Designing a small binder for an acidic site on a Vibrio DUF2750 protein

An acidic surface built mostly from loops poses an awkward problem. Its carboxylates and exposed backbone are well solvated, so a binder has to replace the water it displaces with well-placed polar partners while finding what nonpolar surface it can. The target here is a DUF2750 domain-containing protein from Vibrio, possibly just one domain of it.

Target sequence: MSKLTSDVEQNLALFIQETKASELVWGLKNDEGWLACDSTEFENSEVMPFWSSEEEAKTHNVEEWADFEVLHIPLDIFVEDWLLTLAEDGVLIGANWNAQLDGKEIEPSDVAKLYLK

Starting design, a 70-residue minibinder: SAEEALGPEPGEELIEEYEEDGVYYFVLQIRSLNGELRRFRQRSKSYSWALLRAAKVLKVQRRRLAEEAQ

All structures and binding effects here are model predictions, and experiments might show something different.

The binder starts with its third strand against the target's D38 to E43 loop, while S44 reaches the target's E64. Its second helix meets the same loop and the target's E63, E64 and Q100 to D102. Mutations always refer to the binder, and each mutant is built on the running best and compared with it.

R41S/V60M is predicted to be a worse binder. Strand position 41 only grazes the target's D38 as either arginine or serine. On the helix, V60 rests against the target's T40 and E41, whereas methionine keeps only E41, and the binder's K56 loses T40 too. The longer side chain may fit poorly here, though the serine could share the blame. The starting design stays.

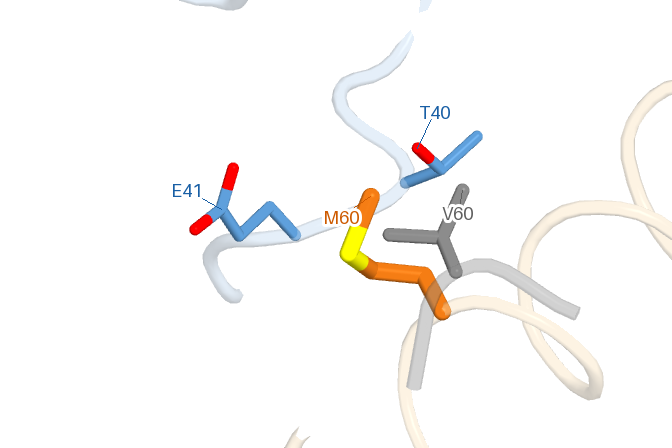
V60M beside the target's T40 and E41, with the old side chain in gray, the new one in orange and target residues in blue. Here and below, any dashes link polar atoms that lie close in one sampled model; only those that persist from model to model count as bonds in the text.

Carrying F40L/R41M, the binder is about unchanged in predicted binding. F40 spans the target's T40 to E43, while the smaller leucine reaches only F42 and E43. M41 stays at the fringe of the target's D38. Elsewhere, the binder's Q61 loses its hydrogen bond to the target's E41 backbone, R38 gains one, R64 forms a salt bridge with E41, and W49 picks up the target's W65. Gains and losses appear to cancel, and neither mutation is kept.

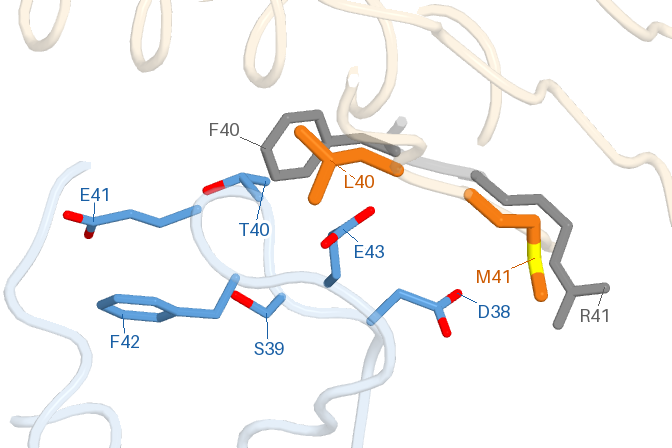
F40L and R41M along the target's D38 to E43.

The R38Y/F40T/K59Y variant is predicted to associate far less readily than the running best, and no reliable complex emerges. It removes a positive charge beside the target's E43 and another near its D102, and puts a small polar residue where F40 covered the loop. Any of these could matter.

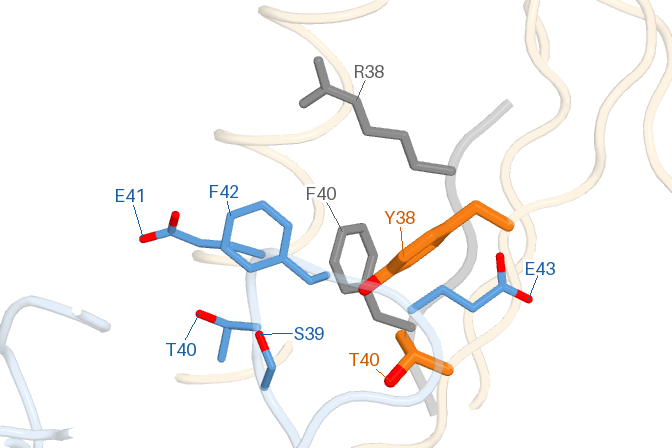
F40T and R38Y near the target's S39 to E43.

With L37S/F40R/V57T, the complex is expected to form much less readily, and its geometry is uncertain. L37 only brushes the target's E43, but F40 and V57 both lie against its T40. All three become polar, which suggests that even an acidic loop needs nonpolar cover that an added arginine cannot replace.

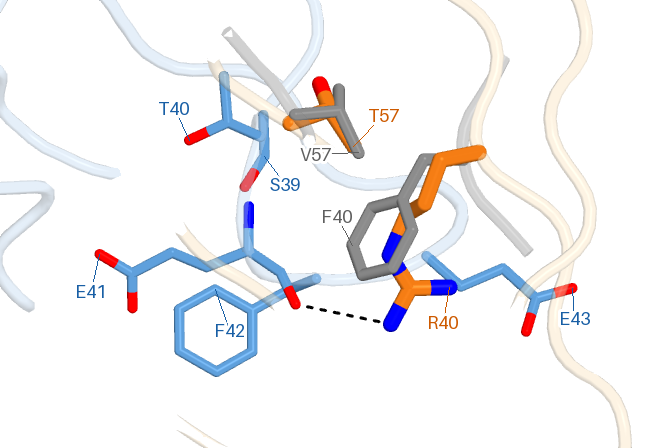
F40R and V57T near the target's S39 to E43.

R39A/F40W/V60I sharply weakens predicted binding, leaving no dependable placement. The binder's R39 bonds to the target's E43 through its backbone, which alanine could also do. Crowding of the loop by the larger tryptophan and isoleucine is a plausible cause, but neither is tested alone.

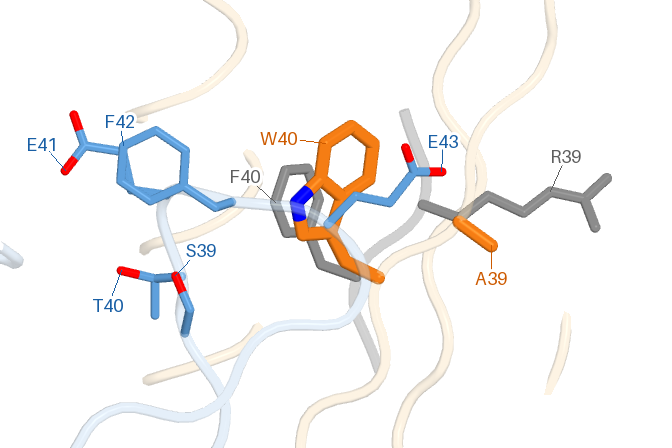
F40W and R39A near the target's S39 to E43.

I15V/F40L/L65I is predicted to be a better binder. Positions 15, in the first strand, and 65, in the second helix, have no lasting contact with the target. L40 lies against the target's E41 and F42, and the binder's R41 gains a salt bridge with D38. Leucine was also part of a neutral mutant, so the gain cannot be assigned to it, and the other mutations may act through the binder's fold. This becomes the running best, with all three carried forward.

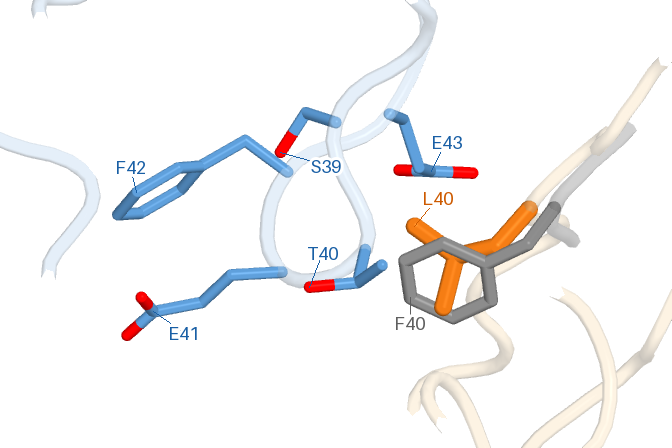
F40L beside the target's S39 to E43.

Carrying R38K/L40W/K59R, the binder is severely impaired in predicted binding and has no clear pose. R38 lies against the target's E43, and K59 by now forms a salt bridge with its D102. Both swaps preserve charge, so suspicion falls on the bulky tryptophan against the target's E41 and F42, which appears in a second heavy loss.

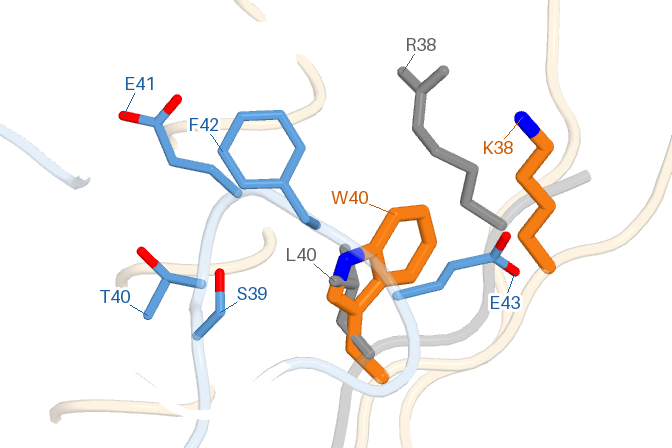
L40W and R38K near the target's S39 to E43.

The Q42D/V57A/R64L variant is expected to associate far less readily, with no trustworthy structure. The binder's Q42 and R64 hydrogen-bond to the target's backbone at S39 and E41 respectively, and V57 covers T40. Neither aspartate nor leucine offers a side-chain donor, alanine covers less, and the new negative charge sits near the target's D38.

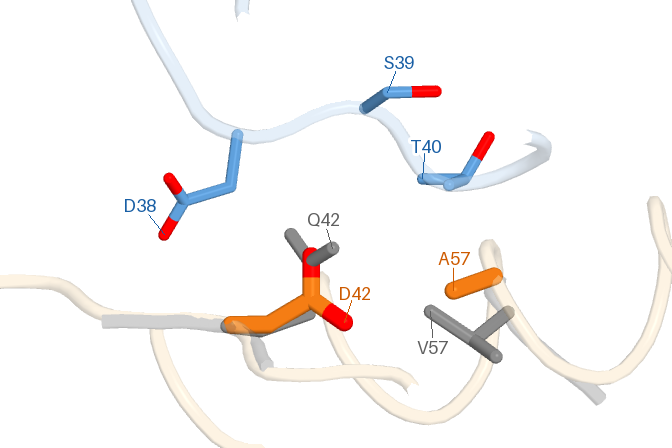
Q42D and V57A laid onto the earlier design's pose, near the target's D38, S39 and T40.

With R43N/R53T/R64K, the modelled complex forms far less readily and cannot be placed with confidence. In the running best, R43 makes salt bridges with the target's D38 and E46, helix residue R53 bonds to the D38 backbone, and R64 holds E41. Asparagine cannot form those salt bridges, a likely cost, although all three arginines go at once.

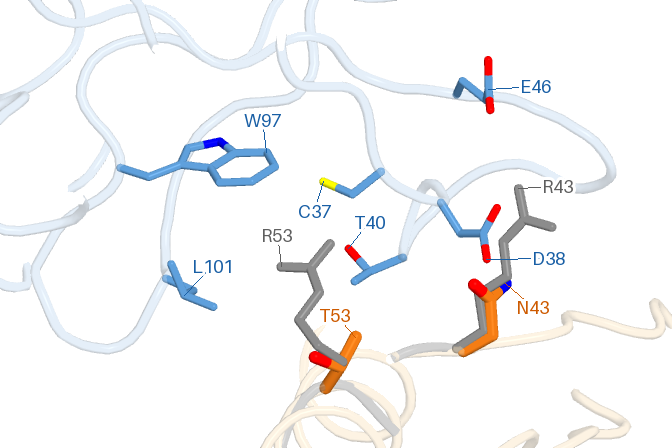
R53T and R43N laid onto the earlier design's pose, with the target's C37, D38, T40, E46, W97 and L101.

S44R/V60S greatly weakens predicted binding, and no convincing complex results. Arginine might seem a good partner for the target's E64, but S44 already hydrogen-bonds to it, and a long side chain may not fit. Serine at 60 also gives up valine's nonpolar contact with the target's T40 and E41.

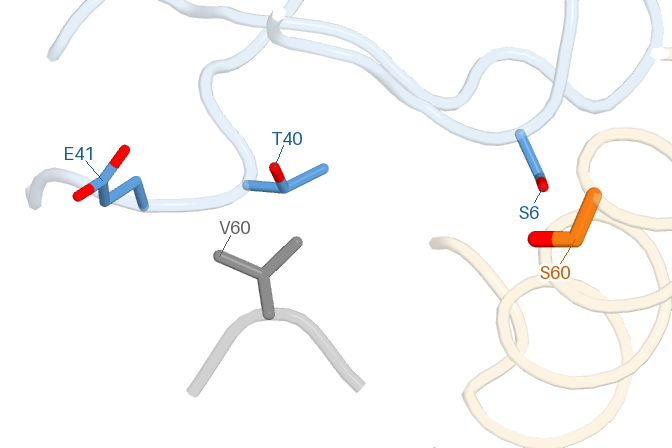
V60S laid onto the earlier design's pose, with the target's S6, T40 and E41.

L37G/Q42R/R64K is predicted to be a much worse binder, with an unresolved pose. Glycine may loosen the strand near the target's E43. The other mutations alter the groups that bond to the target's backbone at S39 and E41. Both replacements can donate hydrogen bonds, so reach and geometry may count for more than charge.

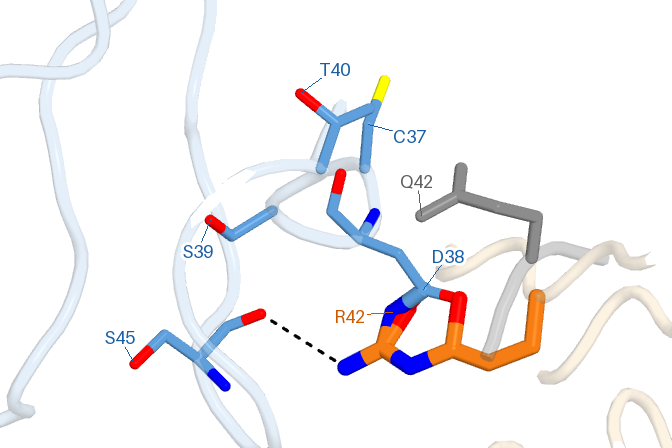
Q42R among the target's C37 to T40 and S45.

Carrying L37S/K45V/R53H, the binder is heavily impaired in predicted binding and finds no definite position. L37 and the loop residue K45 only skim the target's E43 and E64, and histidine probably cannot reproduce R53's bond to the target's D38 backbone. Two positive charges are lost, but these modest contacts do not clearly explain so large a drop.

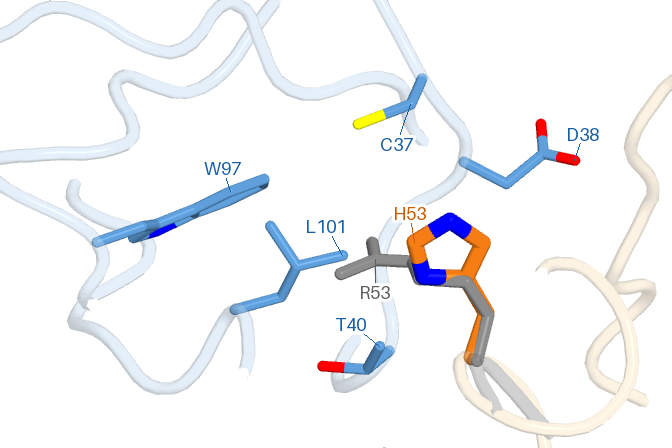
R53H laid onto the earlier design's pose, with the target's C37, D38, T40, W97 and L101.

The R53M/Q61R/R64M variant is predicted to associate much less readily, again without a credible complex. It changes helix residues that bond to the target's backbone: R53 at D38, Q61 at T40 and E41, and R64 at E41. Methionine cannot donate such bonds and arginine is longer than glutamine, so the helix may lose its hold. The individual costs cannot be separated.

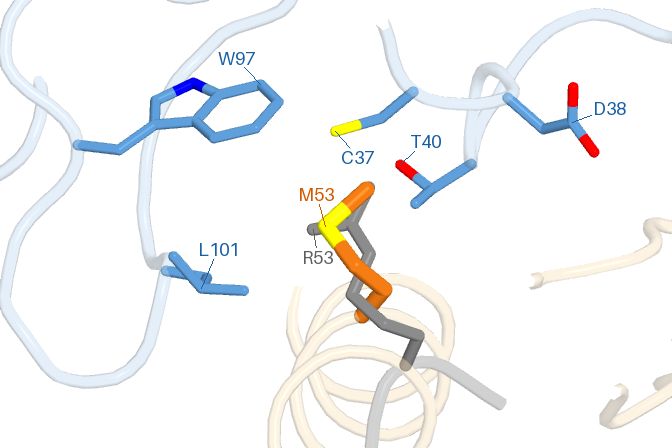
R53M with the target's C37, D38, T40, W97 and L101.

With L37A/R38N/S44T, the complex is expected to form far less readily, and its arrangement is in doubt. The first two mutations shorten side chains beside the target's E43, removing a favorable charge. Threonine keeps the hydroxyl that serine offers the target's E64, but its methyl group could turn it away.

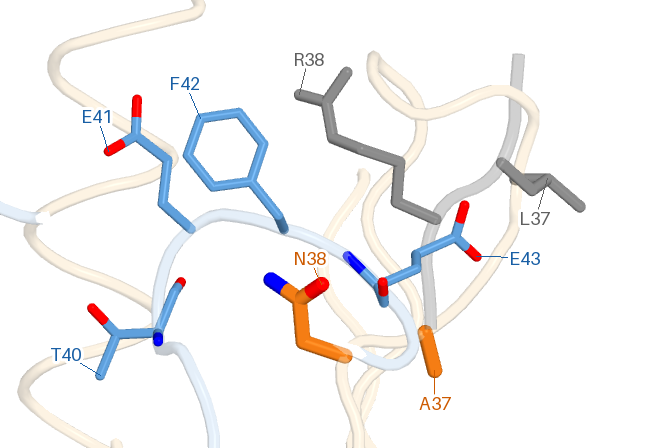
R38N and L37A laid onto the earlier design's pose, near the target's T40 to E43.

V60I/Q61N strongly weakens predicted binding, with no settled pose, despite being chemically conservative. Both binder positions face the target's T40 and E41. Isoleucine adds a carbon to a packed side chain, while asparagine removes one from the amide that reaches the target's backbone. This part of the helix seems to need exact lengths.

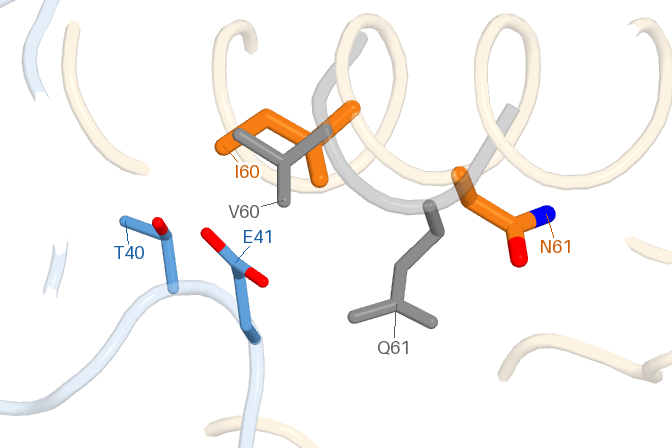
V60I and Q61N beside the target's T40 and E41.

Y18F/R41M is predicted to be a better binder. Position 18, in the first strand, has no persistent target contact either way. M41 trades arginine's salt bridge with the target's D38 for packing against that residue, and the binder's R43, already paired with D38, adds a backbone hydrogen bond to it. The strand may sit more snugly, though R41M was earlier part of a neutral mutant and Y18F may contribute. Both are carried forward in the new running best.

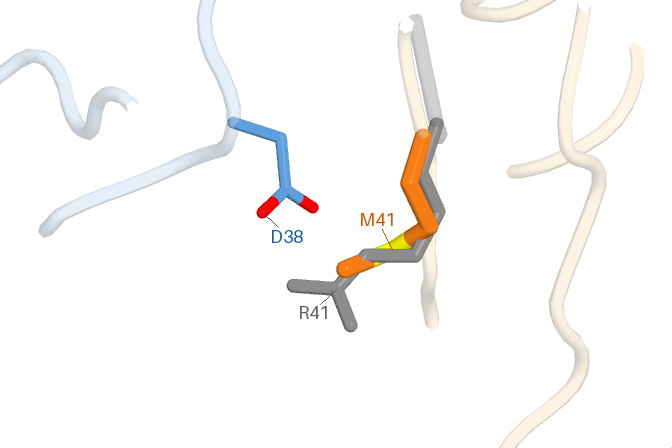
R41M beside the target's D38.

Carrying R43Y/S44T, the binder is greatly impaired in predicted binding, and no reliable structure is found. R43 engages the target's D38 through backbone, packing and charge, and also pairs with its E46. Tyrosine cannot supply the charge, while threonine may disturb the bond to the target's E64. Each position has now been changed in several heavy losses, though never alone.

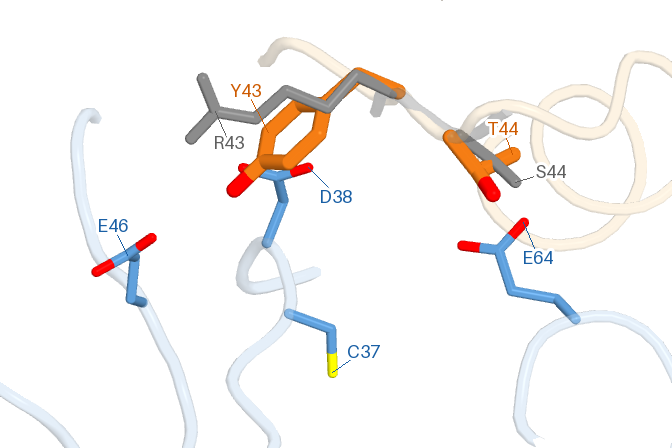
R43Y and S44T laid onto the earlier design's pose, with the target's C37, D38, E46 and E64.

The R39V/R53M variant is predicted to associate more readily than the running best. V39 keeps the backbone hydrogen bond to the target's E43, and valine generally suits a strand. M53 gives up arginine's bond to the target's D38 backbone and lies against its L101, while the binder's Q42 takes over bonding to that backbone. Either mutation may drive the gain. R53M is evidently tolerable here, which points toward Q61R or R64M in the earlier loss that included it. Both mutations are kept.

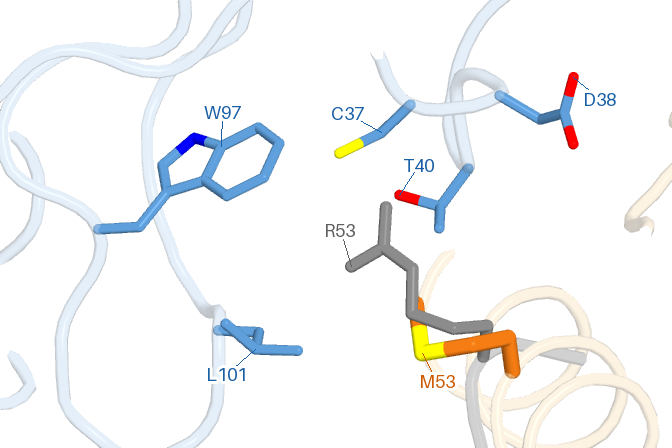
R53M among the target's C37, D38, T40, W97 and L101.

The overall best design therefore carries I15V/Y18F/R39V/F40L/R41M/R53M/L65I. It is predicted to bind far better than the start, with a confidently modelled interface.

Final design: SAEEALGPEPGEELVEEFEEDGVYYFVLQIRSLNGELRVLMQRSKSYSWALLMAAKVLKVQRRRIAEEAQ

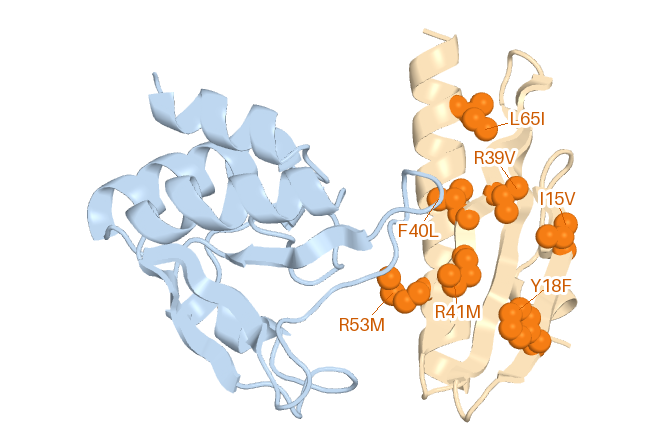
The whole final complex, with the target in pale blue, the binder in pale orange and side chains that differ from the start as orange spheres.

For this target, the predictions favor a binder strand that bonds to the backbone of the acidic loop and places charge selectively. R43 pairs with the target's D38 and E46, Q42 bonds to its D38 and S39 backbone, and a small S44 reaches its E64. Moderately sized nonpolar residues suit positions 39 to 41, with V39 bonding through its backbone to the target's E43, L40 against F42 and M41 against D38. The binder's R38 lies alongside E43.

On the helix, they favor W49 against the target's E64, W65 and L101, methionine at 53 against L101, and K56 reaching the Q100 backbone and D102. Compact valines at 57 and 60 cover the target's T40, while Q61 and R64 hold the backbone around T40 and E41.

The predictions argue against tryptophan or polar residues at binder position 40, against resizing V57, V60 or S44, and against replacing Q42, R43, Q61 or R64, though every such warning comes from combined mutations. Extra positive charge is no dependable route to this acidic site: the favored design has shed three arginines while keeping well-placed polar partners.